Scientist: The target is a SigE family RNA polymerase sigma factor from Actinomycetes.

Target sequence: MDERDEEFTAFVAARSGALLRYAYLLTGDHASAEDLLQNTLVKVYLSWHKIADRGSVDAYTRTALTRTNISMWRKVGRRELTTETTPDRPYEDRHDIDERDGMWTLLHTLGARQRTALVLRFYEDLPEAEIAAVMGCSAGTVKSQISRGLANLRKAMPAQPQLERGRDVA

Starting binder: SAEEYLKRLDEYGDTGDEELKALVKAYIKKYAPRFDEYMRKDEEGTLTEDEEFAFASLQFLFKFLEAMVRAAAQQ

Structure prediction before any mutation:
């Protein structure tokens, strides 16, 4: 039995749930997240010996998820959108009917590059230079995407939770 | 935990934008019971698939809200 195959299978069993959640933050829907994770895991498997010797398989996989998503986004954004008429404003449906979907709606007020930069900066805690390397852009671009993303989210936040404070047990 | 986020927000000191800080704290308090429940379920391995995605979204939201306050404190 191949020791690499056993190690990879154990990694997937232990980490696929967390990696799928990360892919969901990048893509915004379960089906896209599953496709992204499957594509990425093939790449990780093919590079397993290189990655496993370095001891950072989880971090490598999250970087690979991000790069694969960016590649897919560039392909879709440039070609396939030119064949369809733009629908009406998707931003109008922000609500919290479903807690999961409500929080996702807030994240999707951002462009894909802004969202990716913010996920890498604040969910993954990567420094801006590493984000720039992952995203294939300058550090100045990363800084701009983060700054604009935070500003856009602040504008999208309703000014209401203070009026409906939850119960305070302390 | 959600309490750790609230504690850190107070540690940033005067931000010059107390409305933002108050808004961020209100959002964290609104979701705190669910966040803390998801943390407990994650430790126990009892999260459902839908709860796993909700937890990931709350983790990102809390880090994001904190980042806005931190950025304001540096200005």
């Amino acid at each position: 039995m191949d020791e690499r195959d056993e190690e990879f299978t154990a990694f997937v069993a232990a980490r696929s749930g967390a990696l799928l959640r990360y892919a969901y933050l990048l893509t915004g829907d379960h089906a896209s997240a599953e496709d992204l994770l499957q594509n990425t895991l093939v790449k990780v498997y093919l590079s397993w010996h290189k990655i496993a010797d370095r001891g950072s398989v989880d971090a490598y996989t999250r970087t690979a998820l991000t790069r694969t998503n960016i590649s897919m986004w560039r392909k879709v954004g440039r070609r396939e959108l030119t064949t369809e008429t733009t629908p009406d404003r998707p931003y109008e449906d922000r609500h919290d009917i479903d807690e999961r979907d409500g929080m996702w709606t807030l994240l999707h007020t951002l462009g894909a590059r802004q969202r990716t930069a913010l996920v890498l900066r604040f969910y993954e805690d990567l420094p801006e230079a590493e984000i720039a390397a992952v995203m294939g852009c300058s550090a100045g671009t990363v800084k701009s995407q983060i700054s604009r993303g935070l500003a856009n989210l602040r504008k999208a936040m309703p000014a209401q939770p203070q009026l409906e404070r939850g119960r305070d047990v302390a | 935990s959600a309490e750790e986020y609230l504690k850190r927000l107070d540690e940033y000191g005067d931000t010059g934008d107390e409305e933002l800080k108050a808004l961020v704290k209100a959002y964290i308090k609104k979701y705190a019971p669910r966040f803390d429940e998801y943390m407990r379920k994650d430790e126990e391995g009892t999260l459902t698939e839908d709860e796993e995605f909700a937890f990931a979204s709350l983790q990102f939201l809390f880090k994001f809200l904190e980042a806005m306050v931190r950025a304001a404190a540096q200005q």

Colleague: The structures are computed, so every effect on binding is a prediction, not a measurement.

Scientist: The first step is D50E, in the binder's helix 3, where Asp50 has no stable target contact. What happens?

Colleague: Predicted affinity holds steady. Glutamate finds no partner either, and the starting binder remains the current lead.

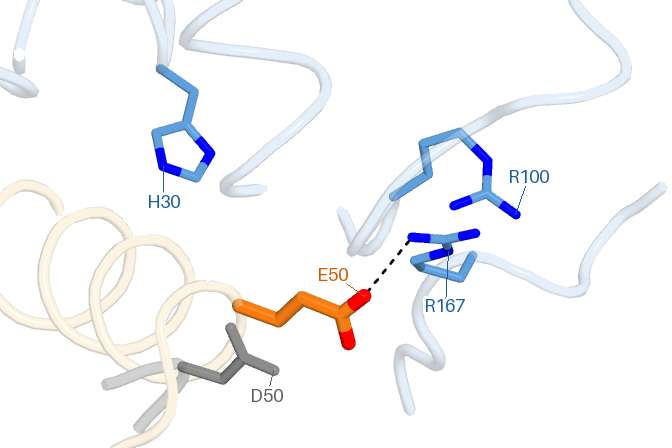
D50E near target His30, Arg100 and Arg167, with the old side chain gray, the new one orange and target residues blue. Each close-up shows one of several predicted models, with close polar atoms joined by dashes; the text counts only contacts that most of the models share.

Scientist: In helix 2, Leu23 rests against target Met157 and Pro161. What about L23K?

Colleague: Little change is expected, so leucine stays. Lysine loses Pro161 but keeps Met157, perhaps through its hydrocarbon stem.

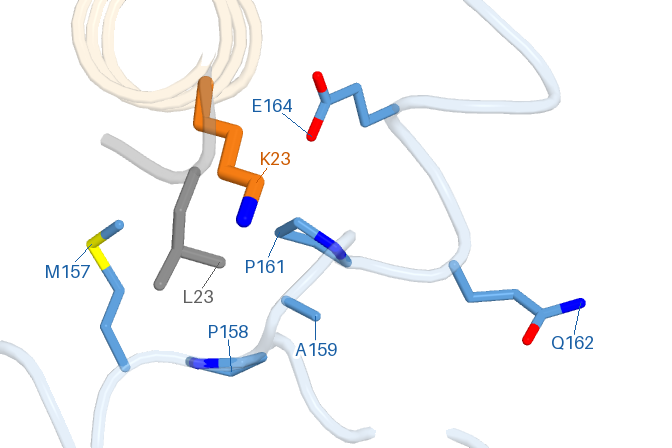
L23K beside target Met157 and Pro161.

Scientist: Helix 3's Ala56 meets target Arg21, and Phe64 meets target Leu118, Phe122, Leu150 and Leu153. How do A56G and F64R fare together?

Colleague: Predicted affinity falls sharply, and the binder cannot be placed reliably. Burying a charge among hydrophobic residues is probably costly, and glycine may weaken the helix, but neither effect is isolated.

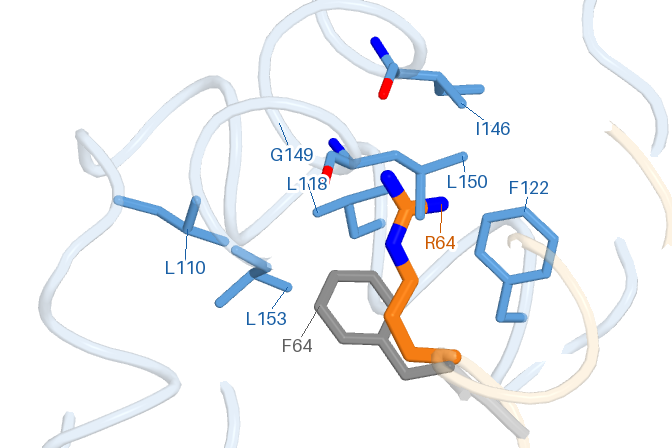
F64R, laid onto the earlier pose, among target Leu118, Phe122, Leu150 and Leu153.

Scientist: Glu52, also in helix 3, lies against target Arg21 and forms a salt bridge with it. What does E52G do?

Colleague: It is expected to help greatly and becomes the current lead. Gly52 only grazes Arg21, while binder Glu49 gains contact with target Leu20. Room here may matter more than the charge pair, and binder Asp42 offers Arg21 a salt bridge in this design.

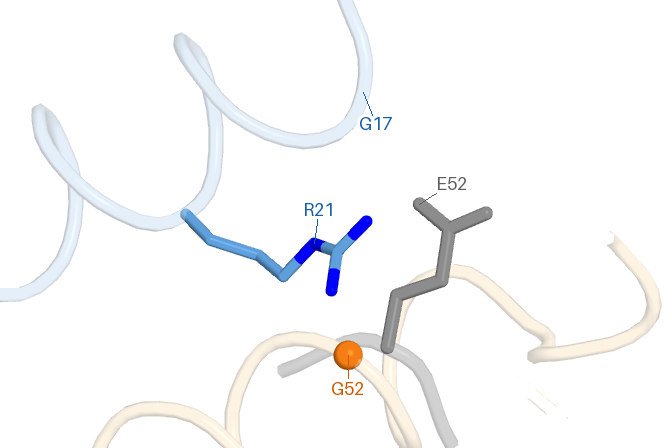
E52G beside target Gly17 and Arg21.

Scientist: Suppose D42S replaces that helix 2 aspartate, while S57E replaces a helix 3 serine touching target Trp104?

Colleague: The pair is expected to hurt. Glu57 keeps Trp104, reaches target Leu107 and hydrogen-bonds to target Tyr24, but Ser42 scarcely meets Arg21. Either the lost bridge or a charge in hydrophobic surroundings could be responsible.

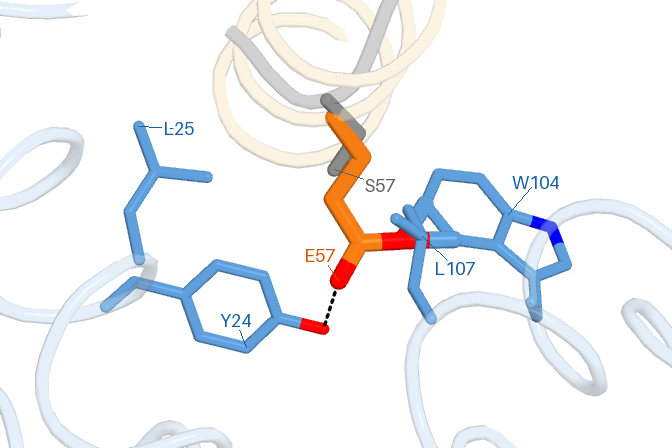
S57E with target Tyr24, Trp104 and Leu107.

Scientist: Back at Gly52, with its faint contact to target Arg21, what about G52Y?

Colleague: Predicted affinity falls steeply. Tyrosine leans on Arg21, the binder shifts, and contacts with target Leu20 and Leu25 are lost. Since glycine beats both glutamate and tyrosine, space here seems limited.

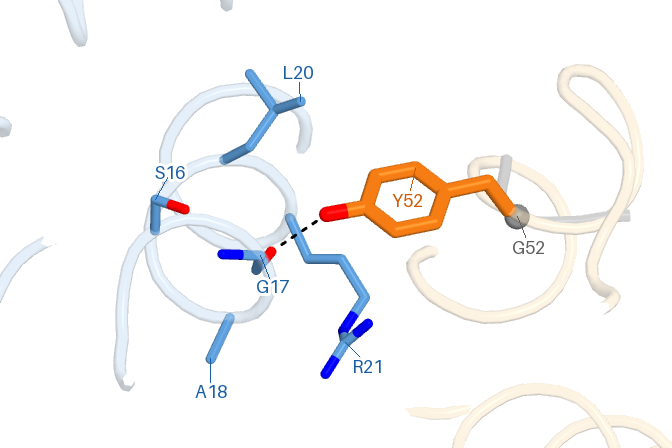
G52Y near target Gly17, Leu20 and Arg21, with the old binder laid onto the new pose.

Scientist: Asp17, in a binder loop, forms a salt bridge with target Arg154. Does D17E matter?

Colleague: Predicted binding is about the same, and aspartate stays. Glutamate preserves the bridge, suggesting that either length serves.

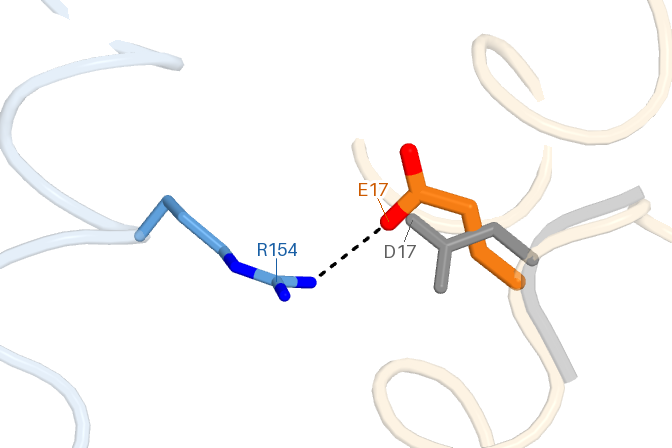
D17E beside target Arg154.

Scientist: Helix 2's Arg34 pairs with target Asp96 and Glu99. What follows from R34N?

Colleague: It is expected to be neutral and is not kept. Asparagine merely brushes Asp96, while binder Tyr31 and Leu58 pick up target Ile97. Those contacts may compensate, or the salt bridges may contribute little.

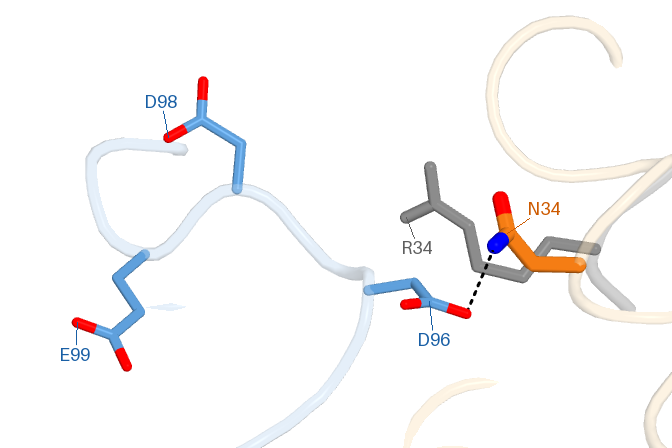
R34N near target Asp96 and Glu99.

Scientist: And R34E at that position, combined with A56G, where alanine touches target Arg21 and Leu25?

Colleague: Together they are expected to hurt badly. Glu34 finds a salt bridge with target Arg100, but Gly56 hardly reaches Leu25. A56G has now appeared in two large predicted losses, though never alone, so the charge reversal could also be responsible.

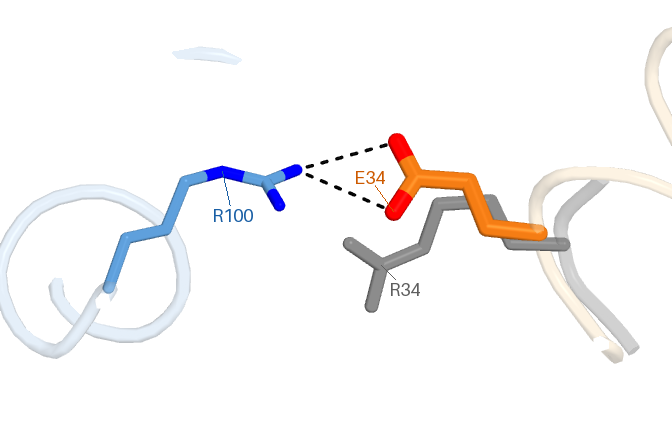
R34E near target Arg100, with the old binder laid onto the new pose.

Scientist: Helix 3's Glu49 touches target Leu20, hydrogen-bonds to target His30 and sits near the like-charged target Glu34. How does E49L do?

Colleague: Predicted affinity hardly moves, leaving the current lead in place. Leucine rests against His30, and relief from repulsion may offset the lost hydrogen bond.

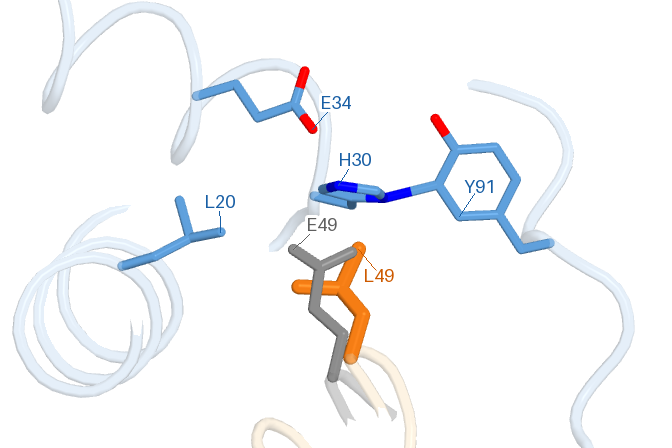
E49L with target Leu20, His30 and Glu34.

Scientist: Val24 in helix 2 contacts target Met157. What about V24R?

Colleague: No real change is predicted, so valine remains. Arginine has no lasting target contact, but binder Tyr27 takes up Met157, possibly covering the loss.

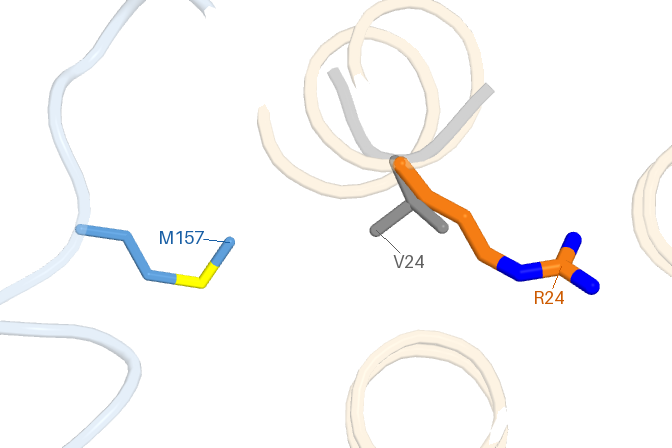
V24R near target Met157.

Scientist: In helix 3, Phe53 nestles among target Leu20, Arg21, Tyr24 and His30, while Ala54 skims target Asp96 and Trp104. What do F53S and A54K do?

Colleague: Predicted affinity falls a long way. Serine retains only a trace of contact with Arg21, and lysine finds no steady partner. Losing the aromatic ring's packing is a plausible cause, though this step cannot separate the mutations.

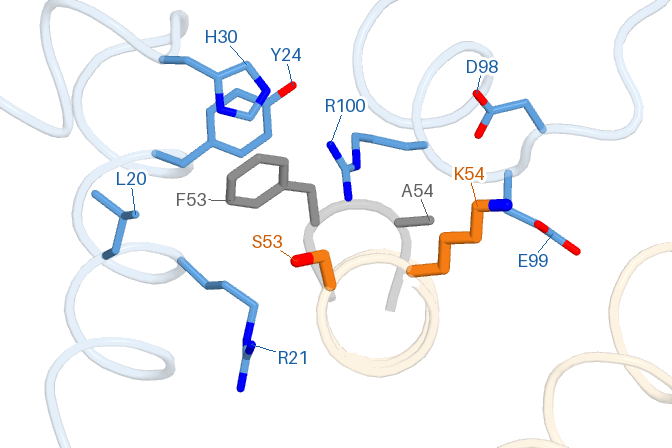
F53S and A54K with target Leu20, Arg21, Tyr24 and His30.

Scientist: In the current lead, Asp50 touches target His95, close to the acidic target Glu92 and Asp93. Ala71, further along helix 3, has no stable contact. What about D50E with A71I?

Colleague: Predicted affinity rises, and both join the current lead. Glu50 has no steady target contact, while Ile71 lightly touches target Leu150. Less repulsion or added hydrophobic contact could explain it. D50E alone is neutral in the starting binder, but its surroundings differ there, so the credit is uncertain.

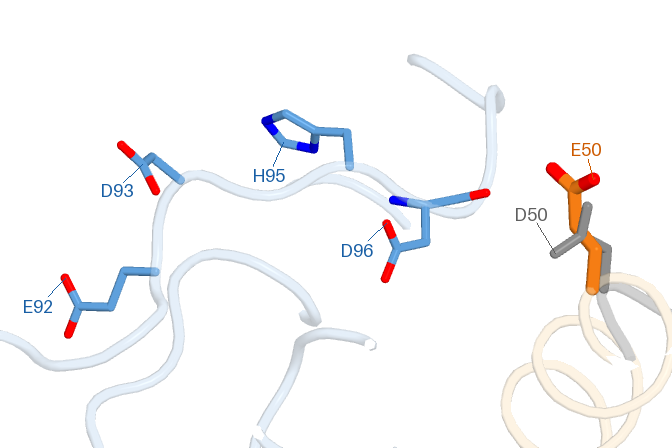
D50E near target Glu92, Asp93 and His95.

Scientist: Helix 3's Leu65 sits against target Met103, Leu153 and Met157. How does L65Y fare?

Colleague: This mutation is expected to hurt considerably. Tyrosine keeps both methionines but loses Leu153, and binder Tyr27 and Tyr31 lose hydrogen bonds to target Asp101. The larger, polar-tipped ring probably fits this hydrophobic spot poorly.

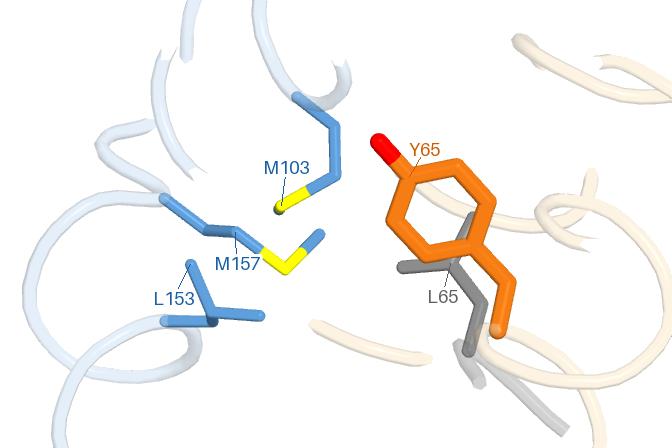
L65Y among target Met103, Leu153 and Met157.

Scientist: On the same helix, Phe60 contacts target Leu25, Leu107, Leu118, Val119 and Tyr123. What does F60A do?

Colleague: It is expected to help, and this becomes the current lead. Alanine retains Leu25 and Tyr123. The binder shifts, bringing its Tyr27 against target Leu106 and Met157, and its Leu58 against target Met103. Despite its many contacts, the ring may prevent a better overall fit.

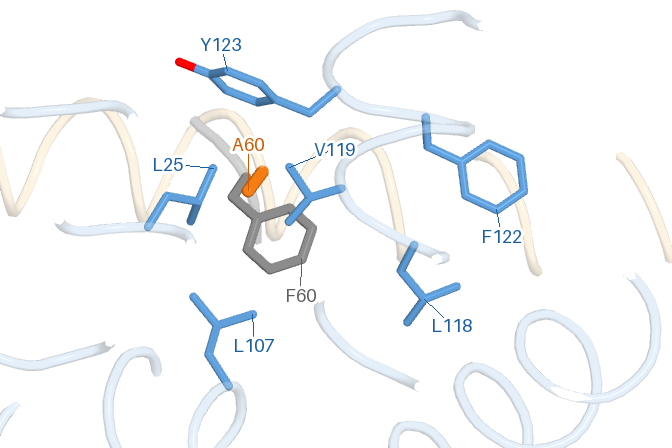
F60A with target Leu25, Leu107, Leu118, Val119 and Tyr123.

Scientist: With Ala60 against target Leu25 and Tyr123, what about A60I?

Colleague: Predicted affinity falls, although isoleucine keeps both and adds target Leu107. Binder Phe64 loses target Val119. Alanine outranks both larger residues, suggesting that bulk here disturbs neighboring packing.

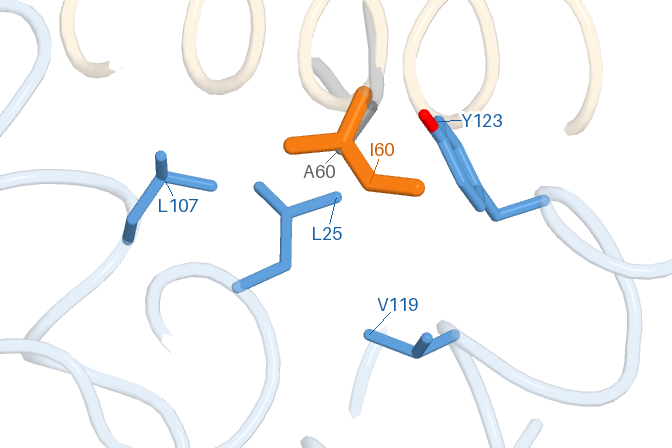
A60I with target Leu25, Leu107, Val119 and Tyr123.

Scientist: Which design is best overall?

Colleague: The one carrying D50E, E52G, F60A and A71I. Its predicted affinity is far above the starting binder's, and its interface is modeled with confidence.

Final binder: SAEEYLKRLDEYGDTGDEELKALVKAYIKKYAPRFDEYMRKDEEGTLTEEEGFAFASLQALFKFLEAMVRIAAQQ

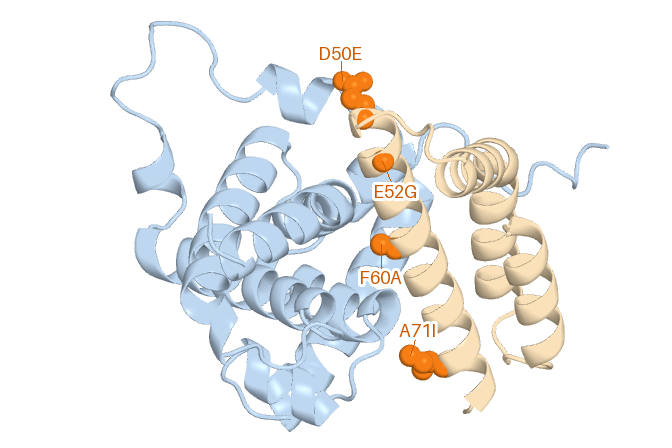
The final complex, with the target pale blue, the binder pale orange and the side chains that differ from the start as orange spheres.

Scientist: What does this target want from a binder?

Colleague: The predictions favor a hydrophobic face on helix 3. Binder Phe53 lies against target Leu20, Tyr24 and His30, and binder Phe64 against target Leu107, Leu118, Val119 and Phe122, although neither ring is changed alone. Binder Leu61, Leu65 and Met68, with Tyr27 and Tyr31 from helix 2, cover the target's surface around Met103, Leu153 and Met157. Acidic side chains at binder positions 17 and 42 pair with target Arg154 and Arg21, respectively.

Small residues matter too: the predictions prefer glycine at binder position 52 and alanine at 60, and possibly alanine over glycine at 56. Positions 23, 24 and 49 tolerate the mutations tried, and 34 accepts asparagine. The predictions argue against bulk at 52 or 60 and tyrosine at 65. Less certainly, since those mutations come in pairs, they also disfavor removing the ring at 53 or placing a charge at 57 or 64.